Engineer: The target is uridine kinase from Bacillota: MSSENILNRIHSLMECHKNKRIIIAIDGRCGAGKTTLAQYLEEQTGATVFHMDDFFLRPEQRTPERFNTPGENVDHERFLFEVLEPLRKGVVELPYQRFDCKSQSLQDVVVIRPGNLCIVEGSYSCHPSLVNIYDYRIFMTVSTEEQMERIIRRNGAEAAKMFESRWIPFEERYFSVCTVEGQCDCTIDTSKM
The starting minibinder has 63 residues: GEEERQRTRVKALRLFAASYIGPRLGAKVAQKAKRRIEAGEDAMAVYNDYAGQYFRRYERERQ

The predicted pose of the binder on its target:
Amino acid sequence: MSSENILNRIHSLMECHKNKRIIIAIDGRCGAGKTTLAQYLEEQTGATVFHMDDFFLRPEQRTPERFNTPGENVDHERFLFEVLEPLRKGVVELPYQRFDCKSQSLQDVVVIRPGNLCIVEGSYSCHPSLVNIYDYRIFMTVSTEEQMERIIRRNGAEAAKMFESRWIPFEERYFSVCTVEGQCDCTIDTSKM
Amino acid sequence: GEEERQRTRVKALRLFAASYIGPRLGAKVAQKAKRRIEAGEDAMAVYNDYAGQYFRRYERERQ
């Protein structure tokens, strides 16, 4: 499915549900182009975009049990409580407090005004505790070879080792155990042909 | 500046609490937070203390 086809589907959803906030999820493999698609849709629609990278585990959450449980490598509890529940309730102003991986800390809270179209992008967006809130769910994938090429280009060869040995395996367990692609309304494969 | 950031933190806490316990009680929480900040507590720590309390309460009530 093309990005233009996705845009048309979103317009149809908004037309059918004029008095409802529409929330779209973009889940899938790192390196598959989730952020790029979200940015394109934001540019075309004025959507408010939320990034799951803003909800990485805080240091006190990083236990062996958490890492060994599929889908638990994201603070989905905080995302549900602080973002998705309020969005579903239709709040006009949303307190938003991101976690920053560089400083390893929660950042200062800001107040944002979400629009009628919201996009959640990032791996783990369709976690079982979150998935039923969305009006439309997109799964993005890429071949293993292209995925690694993109990660090396973006993060460098040394950082890519951690993705290959740790972060990608965590994602693959999540996709498999939680049947994430099957829970999505469509799949976009961005592999080279 | 710092005064604007503190006003934002108090507003955010009021909005956050109101979404959980209603606007009347949310305003009371914001007043308590403001008094703690005026007494010299770090504003971000005060925000995180109250937000954490409501998150833990929310989790218990879901179970």
Where do they meet?

Analyst: Binder helices 1 and 3 cover a helical stretch of the target around F81, E82 and E85, and a neighboring strand and loop surface carrying P95, D108, V109 and V111. All structures and outcomes here are computed, not measured. Each round is compared with the parent, the best design so far.

Engineer: What does A12→V do?

Analyst: It ranks far lower. Binder A12, on helix 1, nestles against target P95 and V109, and the valine variant cannot be placed reliably. There is probably too little room for a branched side chain.

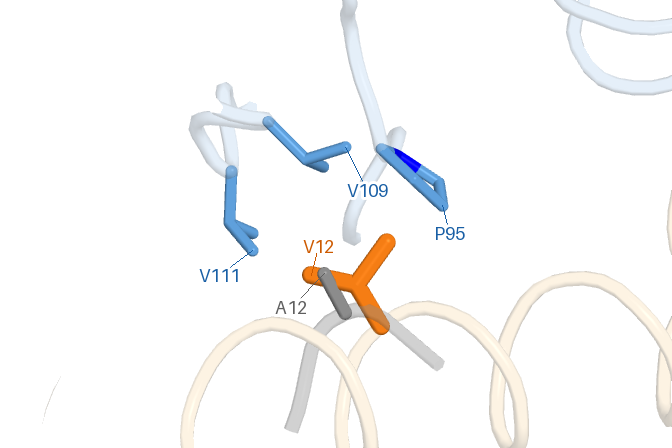
A12→V beside target P95, V109 and V111, with the old side chain gray, the new one orange and target residues blue. Throughout, dashed lines are the polar contacts of just the one model drawn; the description keeps to bonds found in a majority of the models.

Engineer: And L15→F + Y47→E?

Analyst: The calculation strongly disfavors the pair. In the parent, L15 rests on target P95 and V111, and Y47 on Q97 and V109. The variant has no dependable pose. Crowding or a charge beside nonpolar surface could be responsible.

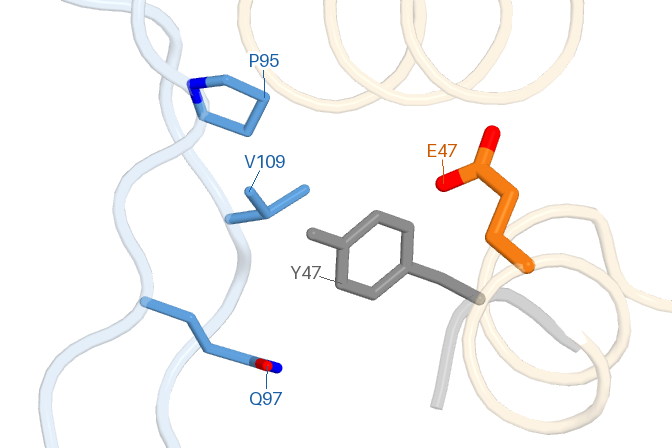
Y47→E overlaid on the parent's pose, near target P95, Q97 and V109.

Engineer: What about T8→M + Y58→I?

Analyst: It ranks far lower, with its placement uncertain. Binder T8 only grazes target V109 and V111, whereas Y58, on helix 3, lies against target F81 and E85 and hydrogen-bonds to E85. Losing that ring may matter, but neither substitution is isolated.

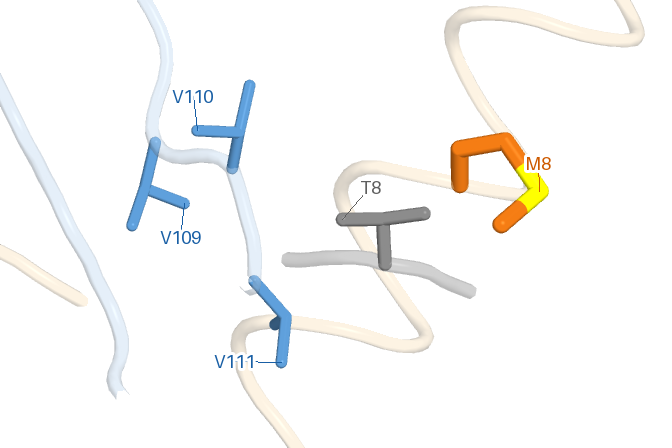
T8→M overlaid on the parent's pose, near target V109, V110 and V111.

Engineer: How does F16→K fare?

Analyst: It ranks lower. Binder F16 presses on target F81 and E82. Lysine could in principle pair with the glutamate, but no trustworthy pose emerges, suggesting that nonpolar contact matters more here.

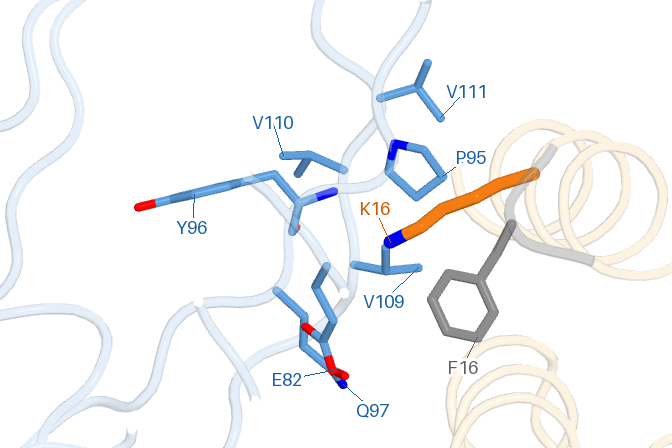
F16→K overlaid on the parent's pose, near target E82, P95 and Q97.

Engineer: And F55→Y + Y58→E?

Analyst: That is strongly disfavored and has no reliable pose. Binder F55 sits against target E77 and F81, and gains a hydroxyl. Glutamate at 58 replaces a ring with negative charge near target E85, so repulsion is one possible cause.

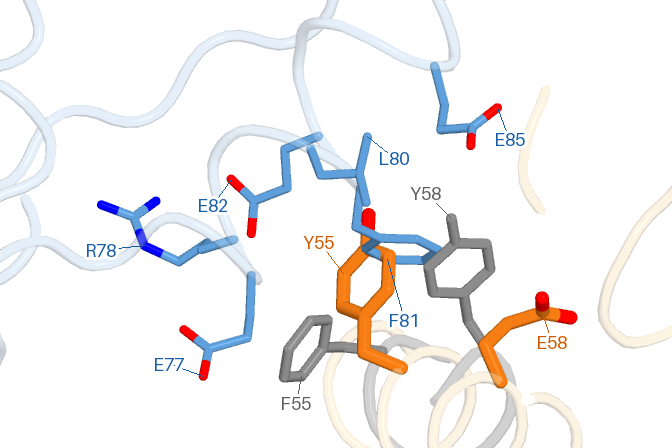
F55→Y + Y58→E overlaid on the parent's pose, near target E77, F81 and E85.

Engineer: What about Y58→L alone?

Analyst: It ranks far lower, again without a settled placement. Leucine is hydrophobic, but offers neither a flat ring for target F81 nor a hydrogen-bond donor for E85. Hydrophobicity alone seems insufficient.

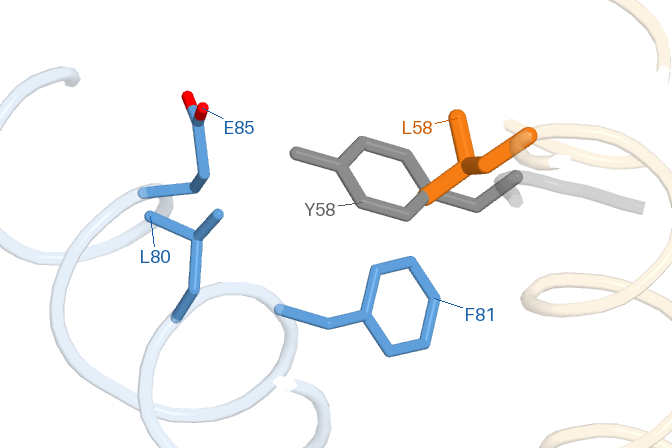
Y58→L overlaid on the parent's pose, near target L80, F81 and E85.

Engineer: What happens with S19→V + Y20→H?

Analyst: It ranks far higher and becomes the parent. On helix 1, V19 keeps the backbone hydrogen bond to target K89 and adds nonpolar contact with P86. Binder H20 stays against target F81 and gains a hydrogen bond to its backbone. Either substitution could contribute.

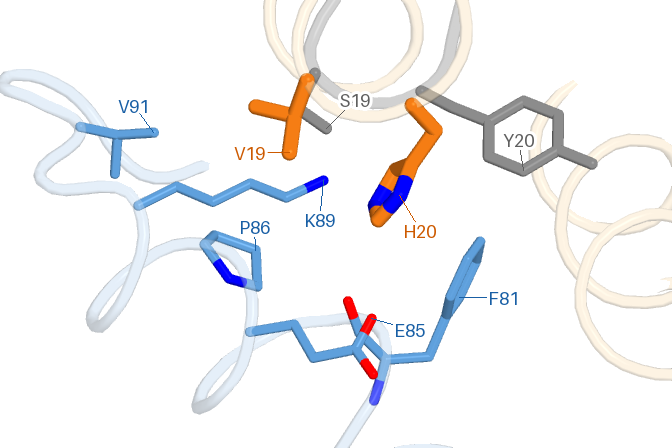
S19→V + Y20→H with target F81, P86 and K89.

Engineer: And Y58→F on that parent?

Analyst: It is disfavored. The ring still meets target F81 and E85, and also L80, but the hydrogen bond to E85 goes with the hydroxyl. That bond appears to be worth keeping.

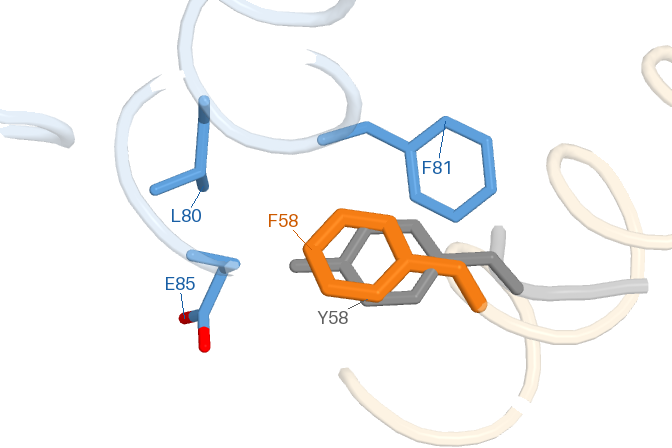
Y58→F with target L80, F81 and E85.

Engineer: How about M44→S?

Analyst: It ranks lower. On helix 3, M44 lies along target loop residues Q107 and D108. The short serine trades that packing for a hydrogen bond to D108, apparently too little compensation.

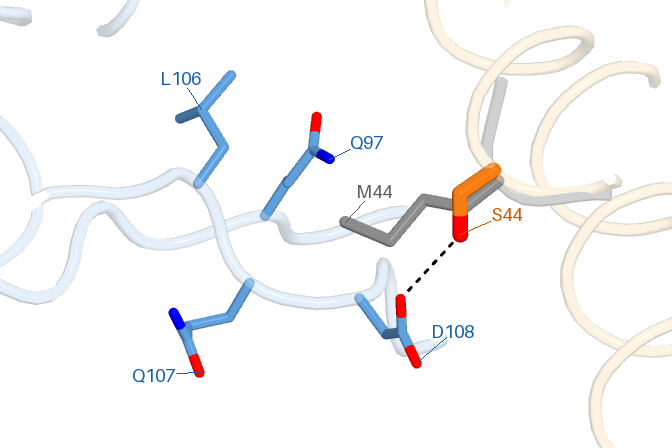
M44→S with target Q97, Q107 and D108.

Engineer: What does H20→F do?

Analyst: It ranks about level, so the parent keeps histidine. Phenylalanine still contacts target F81 but cannot hydrogen-bond to its backbone. That bond therefore looks dispensable, which hints at a role for binder V19 in the earlier gain without proving it.

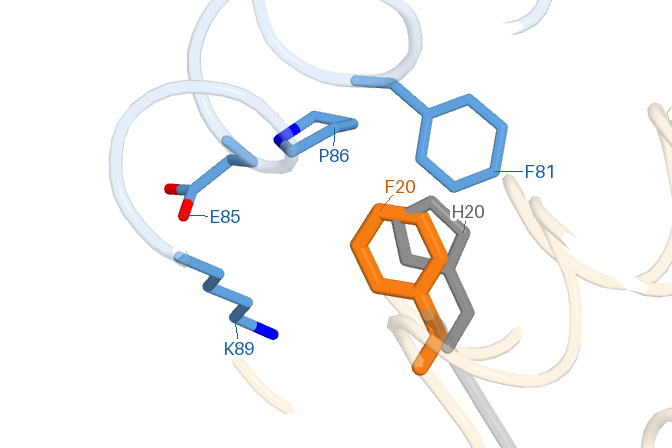
H20→F with target F81, E85, P86 and K89.

Engineer: And R5→Y + F16→V?

Analyst: The pair ranks far lower and cannot be positioned with confidence. Binder R5 only brushes target D108, though its charge suits that aspartate, and valine shortens the side chain facing target F81. Their effects cannot be separated here.

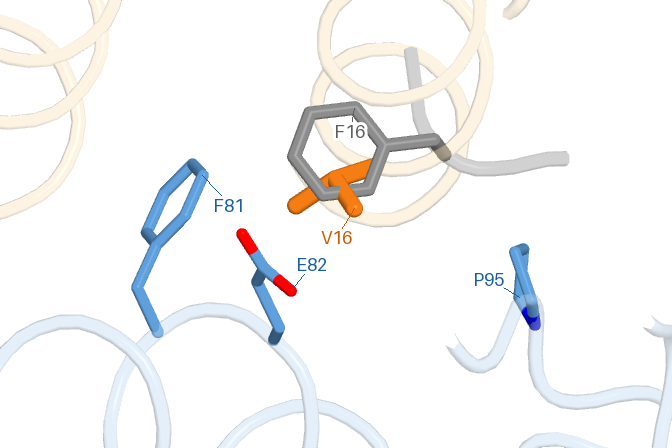
F16→V with target F81, E82 and P95.

Engineer: What about Y58→W?

Analyst: The calculation favors it, and it is carried forward. Tryptophan keeps the contacts with target F81 and E85, still hydrogen-bonds to E85, and extends to E77 and L80. A preference for a broad ring with a donor would fit every variant at this position.

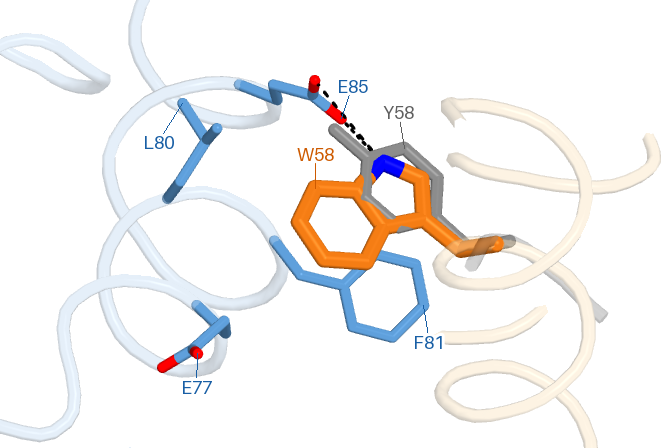
Y58→W with target E77, L80, F81 and E85.

Engineer: And F16→V by itself?

Analyst: It ranks lower. Valine retains target F81 and exchanges E82 for P95. Its short, branched side chain may fill the space poorly, and it is generally less suited to a helix.

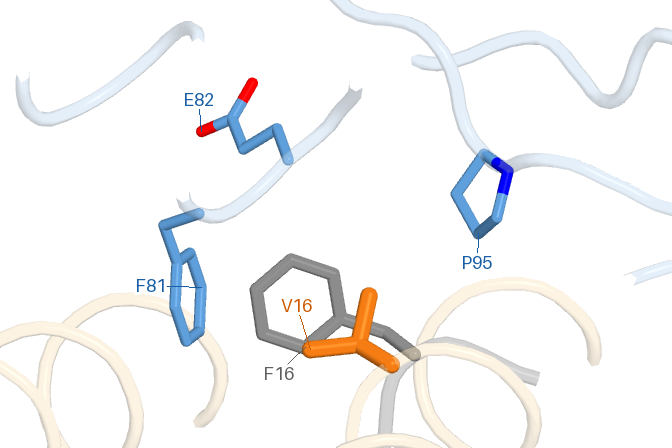
F16→V alone, with target F81, E82 and P95.

Engineer: How does A12→R + F16→Y fare?

Analyst: It is strongly disfavored, leaving no credible pose. Arginine brings bulk and charge against target P95 and V109, where even valine seems too large. The new hydroxyl at binder position 16 may also carry a cost.

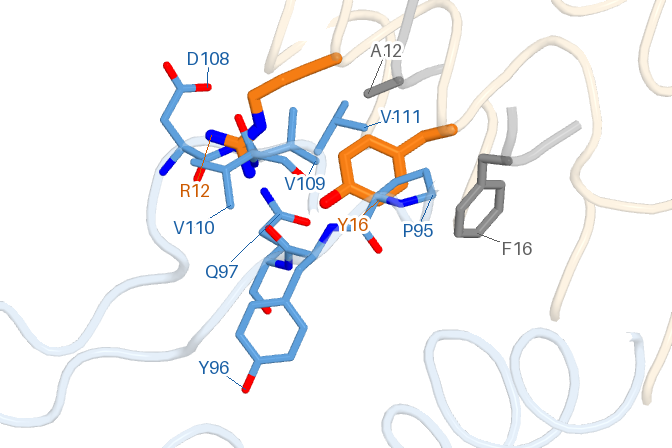
A12→R + F16→Y overlaid on the parent's pose, near target P95, D108 and V109.

Engineer: What about L15→F + F16→L?

Analyst: It ranks lower. Binder F15 touches target E93, P95 and V111, as leucine does in the parent, while L16 keeps target F81 and loses E82. Elsewhere, binder R9 gains contact with target V109, but binder K11 loses its salt bridge to target E93, perhaps disturbed by the larger ring.

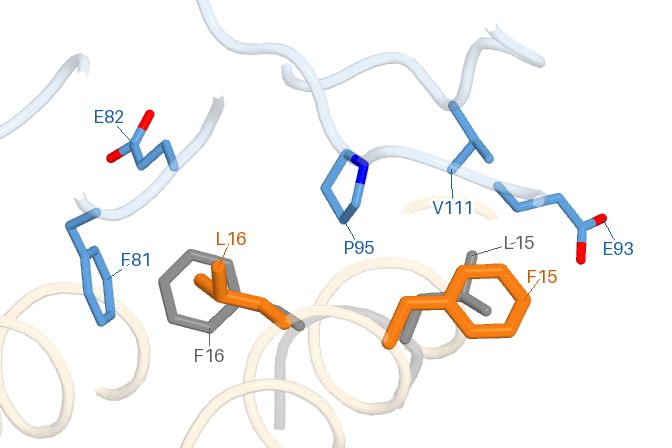
L15→F + F16→L with target F81, E82, E93, P95 and V111.

Engineer: And R62→E?

Analyst: It ranks far lower, with no reliable placement. Binder R62 makes only glancing contact with target L80 and S129, so the contacts do not explain this. Reversing a charge near the target's acidic helical stretch might.

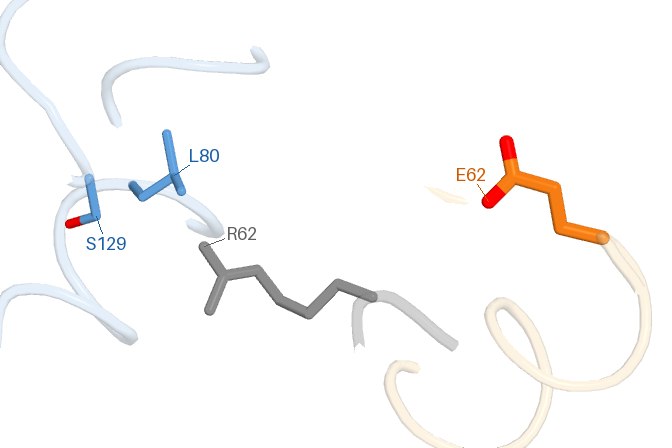
R62→E overlaid on the parent's pose, near target L80 and S129.

Engineer: What does F16→L do alone?

Analyst: It ranks higher and joins the parent. Leucine keeps target F81 and gives up E82, while binder H20 gains contact with target E85, and binder Y47 with target Q97. It may let the helices settle better while reaching further than valine. This also points to L15→F as the liability when the two are paired.

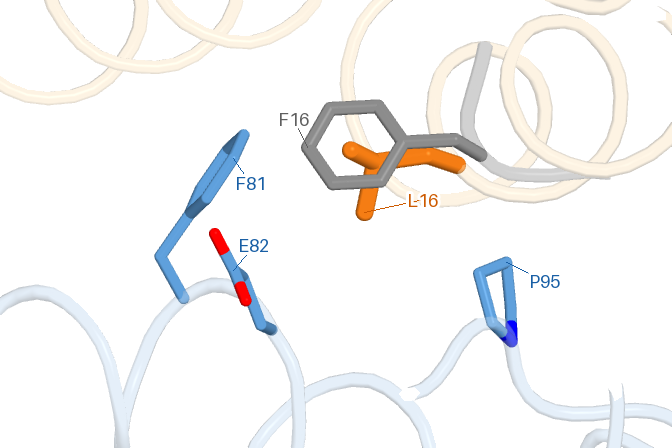
F16→L with target F81, E82 and P95.

Engineer: And M44→Q?

Analyst: It is favored and kept. Glutamine gives up target Q107 but stays against D108 and hydrogen-bonds to the V109 backbone, plausibly because it has the reach that serine lacks. Target D108 also gains a salt bridge with binder R5 and packing with R9. Binder Y47 and Y54 lose their contacts with target Q97 and F81, respectively.

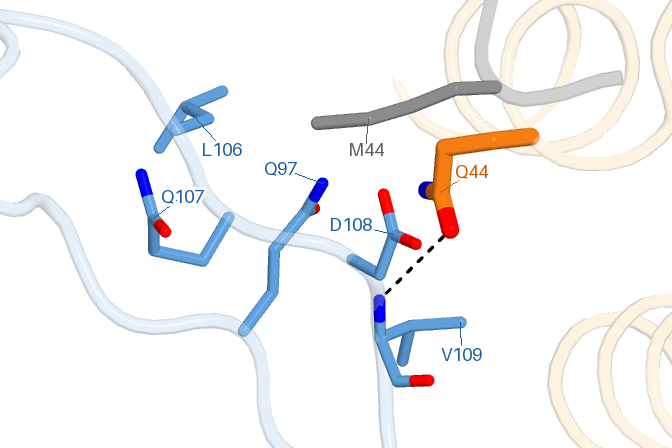
M44→Q with target Q107, D108 and V109.

Engineer: Which design ranks highest overall?

Analyst: The one carrying F16→L + S19→V + Y20→H + M44→Q + Y58→W, which ranks far above the start and has a confidently predicted interface: GEEERQRTRVKALRLLAAVHIGPRLGAKVAQKAKRRIEAGEDAQAVYNDYAGQYFRRWERERQ

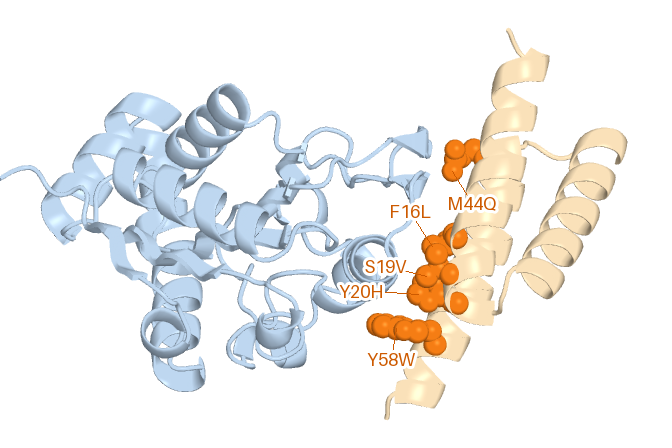
The final complex, with the target pale blue, the binder pale orange and side chains that differ from the start as orange spheres.

Engineer: What does this target want from a binder?

Analyst: The predictions favor surrounding target F81 with binder positions 16, 20, 55 and 58. That means leucine at 16, a ring such as histidine or phenylalanine at 20, the retained F55, and at 58 a large aromatic that can donate a hydrogen bond to target E85. Nearby, binder V19 covers target P86.

On the strand and loop surface, they favor a small alanine at 12 and leucine at 15 against target P95, with glutamine at 44 reaching the target's backbone. Modelled salt bridges run from binder R5 and R9 to target D108, and from binder K11 to target E93.

They disfavor extra bulk at binder positions 12 and 15, lysine or valine at 16, serine at 44, glutamate at 62, and losing either the ring or the donor at 58.